User: What is the target?

Advisor: It is a cell division protein from Lactobacillaceae, possibly just one domain. The site combines a few strands with neighboring loops, offering both hydrophobic and charged side chains.

User: The binder is a nanobody, and these are the sequences.

Target: MEIVRQGDLIWIDAEPHAGREQGGHNPQKGNIRRPMLVISTSQYYRNTGLIIGMPITHKKYSRIDILIPLEDPKSGINGSVITYQMQNFDFQARHGKIVGKVNHHFIQQILPIAVGAFGIDL

Starting nanobody: QVQLQESGGGLVQAGGSLRLSCAASGSINSDILMGWYRQAPGKQRELVAVILLVSTRYADSVKGRFTISRDNAKNTVYLQMDSLRPEDTAVYYCNAEDLFDPDFDYWGQGTQVTVSS

The predicted pose of the binder on its target:
Amino acid sequence: MEIVRQGDLIWIDAEPHAGREQGGHNPQKGNIRRPMLVISTSQYYRNTGLIIGMPITHKKYSRIDILIPLEDPKSGINGSVITYQMQNFDFQARHGKIVGKVNHHFIQQILPIAVGAFGIDL
Amino acid sequence: QVQLQESGGGLVQAGGSLRLSCAASGSINSDILMGWYRQAPGKQRELVAVILLVSTRYADSVKGRFTISRDNAKNTVYLQMDSLRPEDTAVYYCNAEDLFDPDFDYWGQGTQVTVSS
């Protein structure tokens, strides 16, 4: 069984917006797949079958700091990580496919942003 | 479908101020990257400022002088331009891009800003 790890680049069935363009008139568009950066650990995946990831846009937006540019020539993923969105998905049920991996330095850049969304409001 | 309408351009003396507005005729949500670009005669269009959520970025040439902001209730983005210089003379364009939909990329018609020395 393939294990999903922190820093993996995946393609996964994700349908953030249901609409006619996403499958109403075109059967080939019924399963919208999107690239995602996995930020959850391999232990989380082993224990739950779930991943937590950040979606990747199709375009680089180096001009704004909450969008982190990402280029992975091996997988062909080229765009920006949307660091203010974290999505919790069942990897197998959404037909996830691992296509690449970012280096450790990139995770060190991303993970503090993700953690910054959590805390105690007092 | 979104239409963008810029306003607030005009003629101003150097050192003066202008406030540009960009009113959107469609829903603008938090996943829409809004921006101001400018094009002087004989030059390529260049970034001035962008805003996504509360994050902003400015071209180096306008930092400290220009401020981008937005009012989600009014569906409007502003560019406050202070300490204007003759080199700020250009047509200013508003842009709206959706991070998820590559076909959502709309531009206004532009508003002229002229800064006299």

How should I read the results?

Advisor: All structures and outcomes here are computed, and only experiments could confirm them. Numbering runs sequentially along each chain, without an antibody scheme. Each trial mutates the nanobody and is compared with the incumbent, the best design so far.

User: What do p.Glu97Asp and p.Pro102Asp do in CDR3?

Advisor: Predicted binding is about level, so the starting design stays. Its Glu97 forms salt bridges with target Lys59 and Arg63 and hydrogen-bonds to target Tyr61, while Pro102 rests against target His58. The variant cannot be placed reliably, leaving the aspartates' contacts unknown.

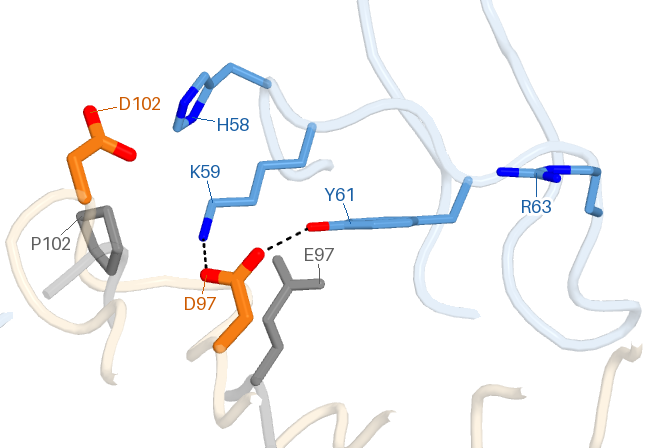
Mutations p.Glu97Asp and p.Pro102Asp near target His58, Lys59, Tyr61 and Arg63, with old side chains gray, new ones orange and target residues blue. In every panel, a dashed line is a polar contact in that particular model; only those that persist from model to model count as bonds in the text.

User: And p.Ile51Leu with p.Leu52Phe, in CDR2?

Advisor: They are predicted to weaken binding. Ile51 has no steady target contact, but Leu52 nestles among target Ile64, Ile66, Leu67 and Tyr84. A ring may be too bulky there, though the variant's position is uncertain.

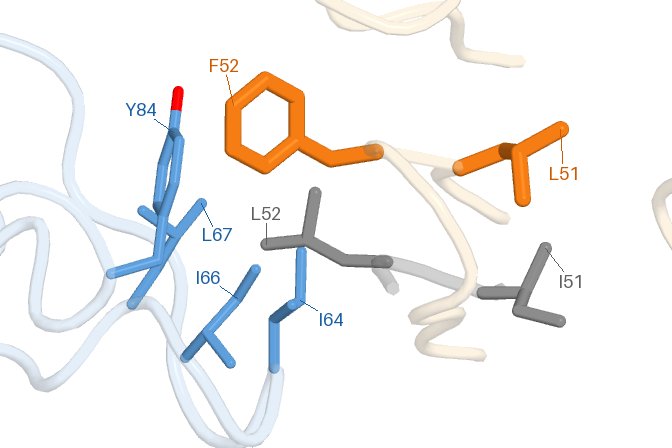
Mutations p.Ile51Leu and p.Leu52Phe with target Ile64, Ile66, Leu67 and Tyr84.

User: What about p.Asp31Ile in CDR1 with p.Ser55Asp in CDR2?

Advisor: This pair comes out behind in the prediction. Asp31 hydrogen-bonds to target Gln85, and Ser55 to target Asp65. No dependable model emerges, but an isoleucine side chain cannot hydrogen-bond, and the new aspartate might repel Asp65.

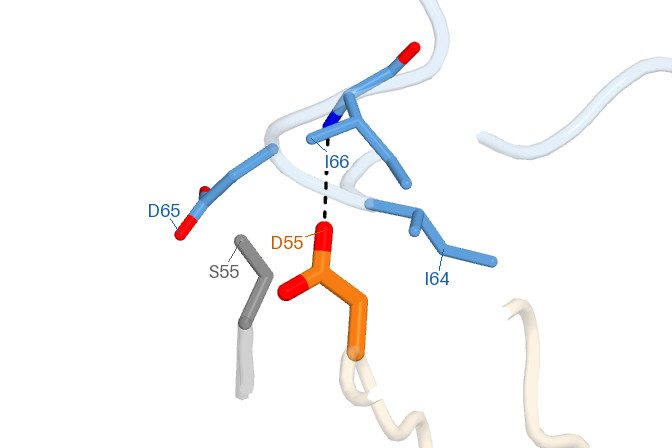
Mutation p.Ser55Asp beside target Ile64, Asp65 and Ile66.

User: How do p.Arg57Gly in CDR2 and p.Glu97Trp fare?

Advisor: Predicted binding hardly changes, and neither is kept. Glycine gives up Arg57's hydrogen bond to the backbone of target Ser62. Tryptophan trades Glu97's salt bridges for packing against target His58, Lys59 and Tyr61, while binder Asp105 now pairs with Lys59. These exchanges may cancel.

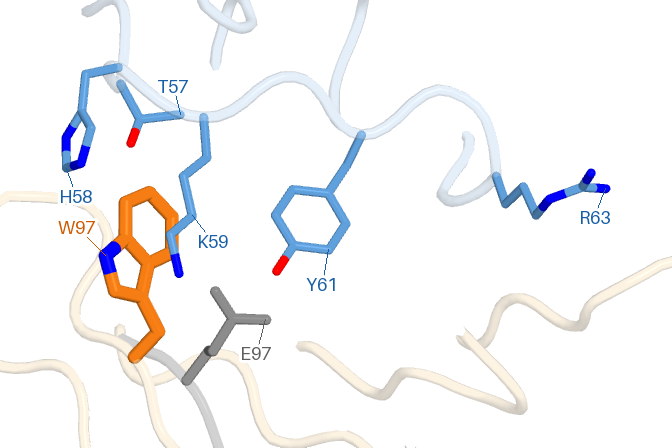
Mutation p.Glu97Trp among target Thr57, His58, Lys59, Tyr61 and Arg63.

User: Suppose p.Ser55Asp comes with p.Asp31Arg?

Advisor: That is a predicted loss, without a trustworthy binding arrangement. The hydrogen bonds to target Gln85 and Asp65 are again at stake. The shared Asp55 is a suspect, but binder position 31 changes both times too.

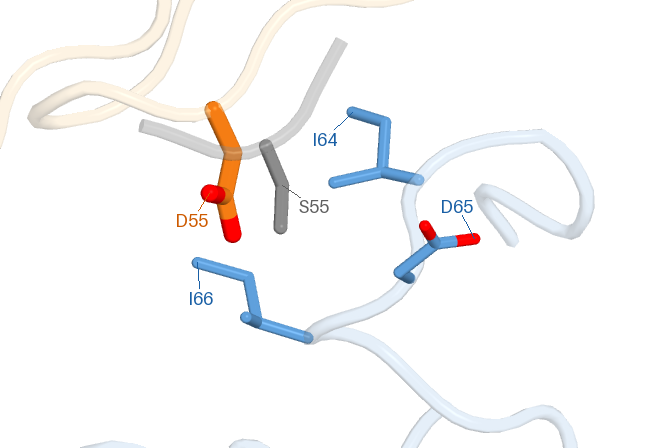
Mutation p.Ser55Asp with target Ile64, Asp65 and Ile66.

User: What happens with p.Ser30Arg in CDR1 and p.Leu52Asp?

Advisor: The nanobody is predicted to bind more weakly. Ser30 only grazes target Tyr84, whereas Leu52 sits in the hydrophobic patch. Burying a charge there would probably be costly, although the variant's placement is unresolved.

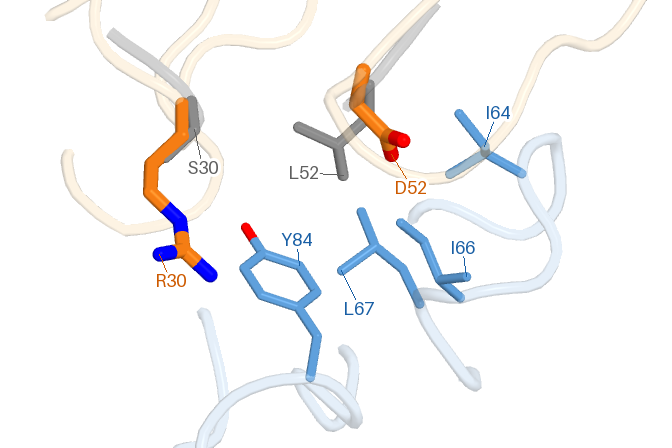
Mutations p.Ser30Arg and p.Leu52Asp, laid onto the earlier design's pose, with target Ile64, Ile66, Leu67 and Tyr84.

User: And p.Ser30Lys with p.Ile51Leu?

Advisor: They come out behind in the prediction. Neither original residue makes much target contact and the variant has no clear pose, so the contacts do not explain this.

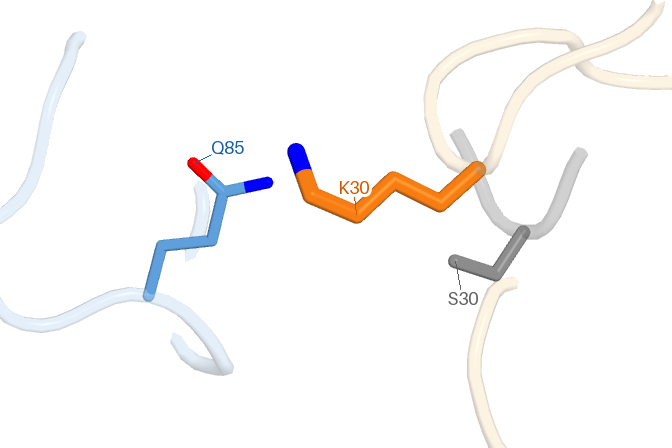
Mutation p.Ser30Lys, laid onto the earlier design's pose, near target Gln85.

User: What of p.Ser55Met with p.Pro102Ile?

Advisor: Weaker binding is predicted, with the complex poorly defined. Methionine lacks the hydroxyl that Ser55 offers target Asp65, and replacing the proline beside target His58 may loosen CDR3. Either could matter.

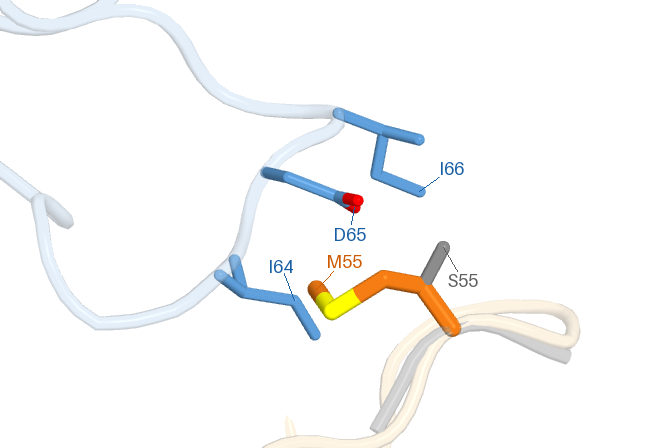
Mutation p.Ser55Met, laid onto the earlier design's pose, beside target Ile64, Asp65 and Ile66.

User: How about p.Arg57Asp with p.Pro102Asp?

Advisor: They are predicted to strengthen binding, and this variant becomes the incumbent. Arg57 lay against target Arg63, positive beside positive; Asp57 contacts Arg63 and Ile64, plausibly a better charge match. Asp102 hydrogen-bonds to target His58. Binder Tyr58, Asp98 and Leu99 gain backbone hydrogen bonds to target Arg63, Lys59 and Thr57 respectively, though some packing against target Tyr61 goes. Neither mutation can take sole credit.

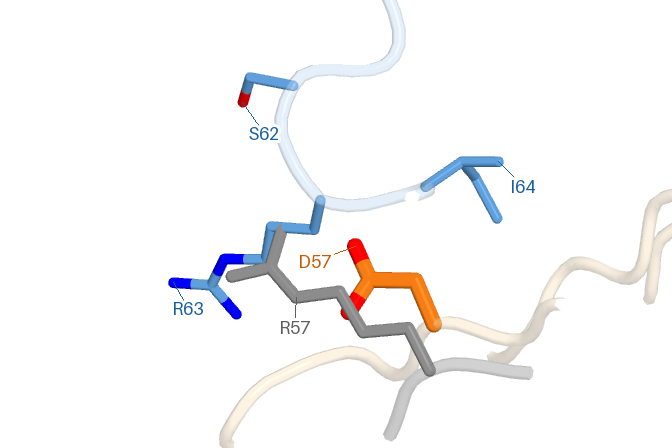
Mutation p.Arg57Asp near target Ser62, Arg63 and Ile64.

User: From there, what do p.Leu53Phe in CDR2 and p.Asp102Leu do?

Advisor: The result is a predicted loss. Leu53 lies against target Ile66 and Tyr84, where a ring might fit poorly, and Leu102 cannot keep the side-chain hydrogen bond to target His58. Both explanations are tentative, since the variant cannot be positioned confidently.

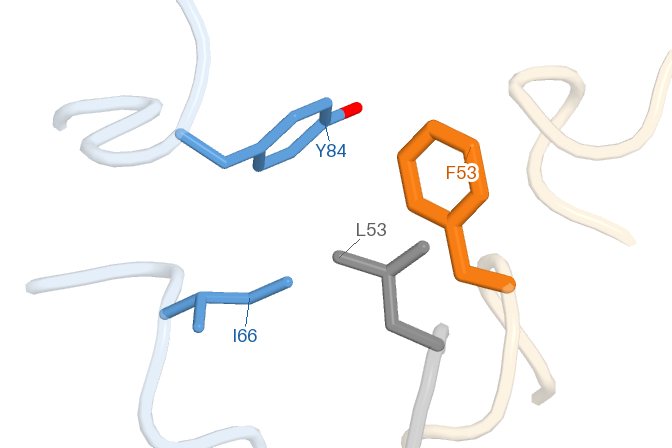
Mutation p.Leu53Phe beside target Ile66 and Tyr84.

User: And p.Leu33Val in CDR1 with p.Phe100Leu in CDR3?

Advisor: This variant is predicted to bind more tightly and takes over as incumbent. Val33 keeps the contact with target Tyr61. Phe100 touched target Pro55 and Ile82; Leu100 also reaches target Thr57 and Arg34, making a backbone hydrogen bond to the latter. Binder Leu99 regains Tyr61, and Asp102 forms a salt bridge with target Lys59. The smaller side chains may let the loops settle closer.

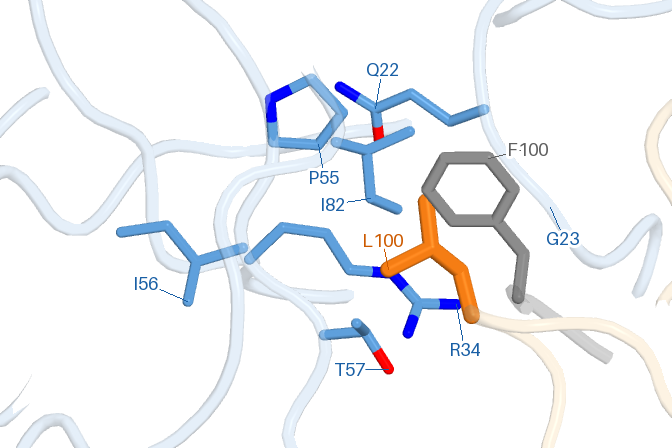
Mutation p.Phe100Leu among target Gln22, Arg34, Pro55, Thr57 and Ile82.

User: What about the reversal p.Val33Leu, with p.Ser55Thr?

Advisor: A large loss is predicted. Leu33 still meets target Tyr61, but Thr55 loses serine's hydrogen bond to target Asp65 and only brushes that loop. Binder Asp102 also loses its salt bridge. Threonine's extra methyl may fit badly, though the reversal could contribute.

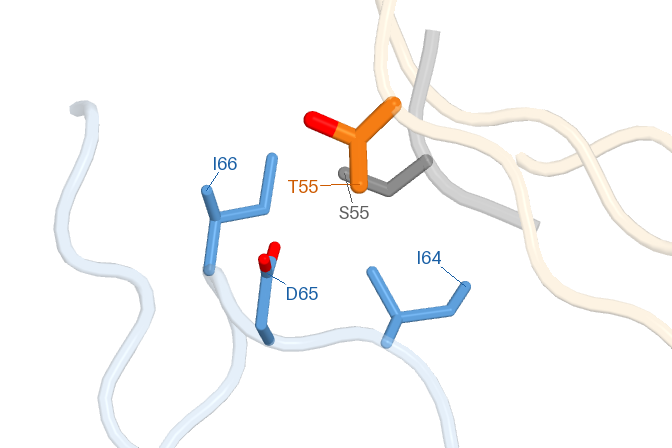
Mutation p.Ser55Thr beside target Ile64, Asp65 and Ile66.

User: How do p.Glu97Asp and p.Asp98His fare in CDR3?

Advisor: They come out ahead in the prediction, and both carry forward. The shorter Asp97 packs less but keeps the salt bridge to target Lys59 and hydrogen bond to target Tyr61. His98 preserves the backbone bond to Lys59. With no new contacts, the reason is unclear.

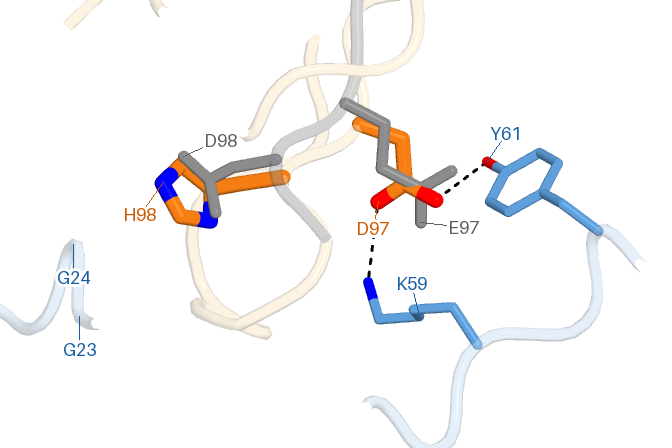
Mutations p.Glu97Asp and p.Asp98His with target Gly23, Gly24, Lys59 and Tyr61.

User: And p.Tyr58Phe beside CDR2 with p.Asp101Gly in CDR3?

Advisor: These are predicted to weaken binding. Phe58 loses Tyr58's backbone hydrogen bond to target Arg63, and Gly101 gives up Asp101's contact with target Gly24. Binder Asp97 gains some packing, but Asp102 lets go of target His58, perhaps because glycine makes the loop more flexible.

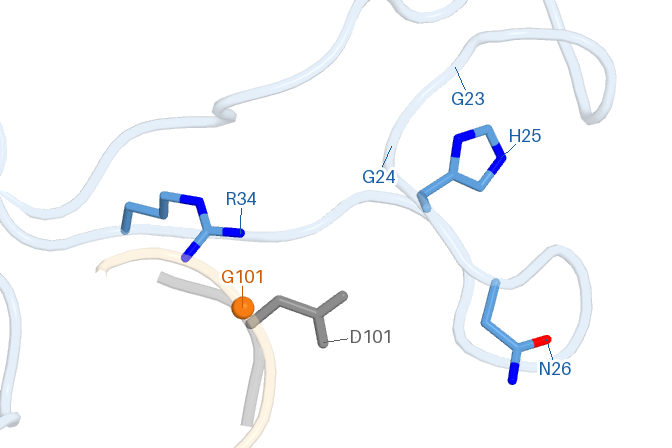
Mutation p.Asp101Gly near target Gly23, Gly24, His25, Asn26 and Arg34.

User: What follows from p.Ser55Arg with p.Asp97Ser?

Advisor: The variant falls far behind in the prediction. Arg55 forms a salt bridge with target Asp65, but binder Val50 loses target Ile64, and Leu52 and Leu53 lose target Ile66, suggesting that arginine's bulk displaces CDR2. Ser97 also forfeits the bonds to target Lys59 and Tyr61.

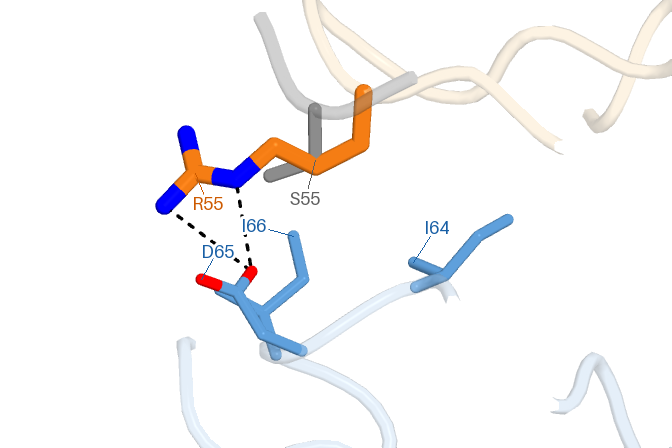
Mutation p.Ser55Arg beside target Ile64, Asp65 and Ile66.

User: And p.Ser30Ile with p.Asp31Asn?

Advisor: Predicted binding is essentially unchanged, so the incumbent stays. Ile30 keeps Ser30's backbone hydrogen bond to target Tyr84 and adds packing. Asn31 still hydrogen-bonds to target Gln85, so that contact seems not to need a charge.

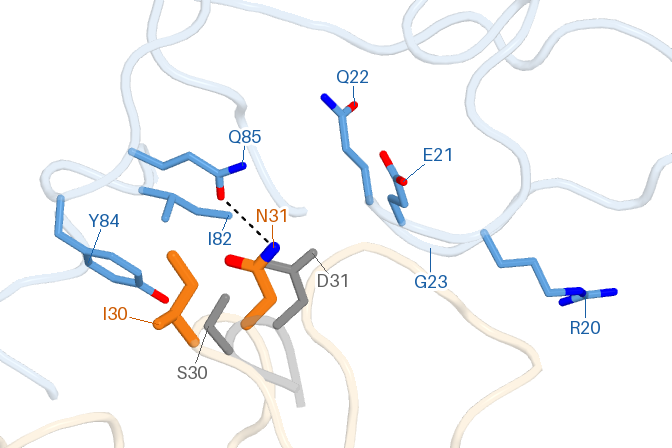
Mutations p.Ser30Ile and p.Asp31Asn near target Gln22, Ile82, Tyr84 and Gln85.

User: Which design is best overall?

Advisor: The incumbent carrying p.Leu33Val, p.Arg57Asp, p.Glu97Asp, p.Asp98His, p.Phe100Leu and p.Pro102Asp. It comes out far ahead of the start in the prediction, with moderate confidence in its interface.

Final nanobody: QVQLQESGGGLVQAGGSLRLSCAASGSINSDIVMGWYRQAPGKQRELVAVILLVSTDYADSVKGRFTISRDNAKNTVYLQMDSLRPEDTAVYYCNADHLLDDDFDYWGQGTQVTVSS

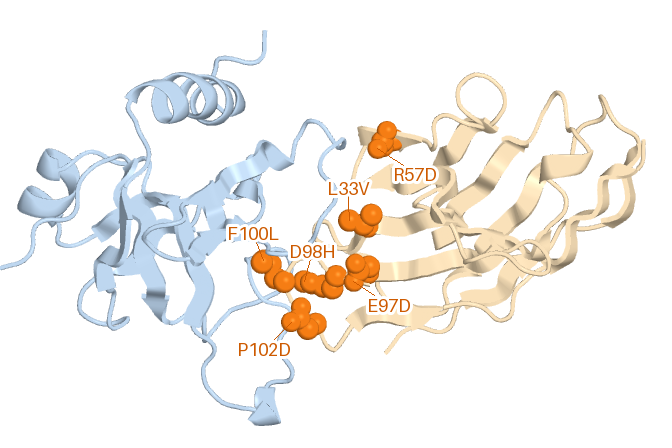
The final complex, with the target pale blue, the binder pale orange and side chains that differ from the start as orange spheres.

User: What does this target want from a binder?

Advisor: The predictions favor aliphatic side chains on its hydrophobic surfaces: binder Leu52 and Leu53 against target Ile66 and Tyr84, Val33 against target Tyr61, and Leu99 and Leu100 around target Thr57 and Ile82. They favor acids facing its basic residues, with binder Asp57 at target Arg63, Asp97 at target Lys59, and Asp102 at Lys59 and target His58. Binder position 31 suits a small polar partner for target Gln85, and position 55 suits serine, since every variant replacing it is a predicted loss.

Avoid aromatic rings at binder positions 52 and 53, charge at 52, extra bulk at 55 and glycine at 101. Because the mutations all come in pairs, each single-position preference remains an inference.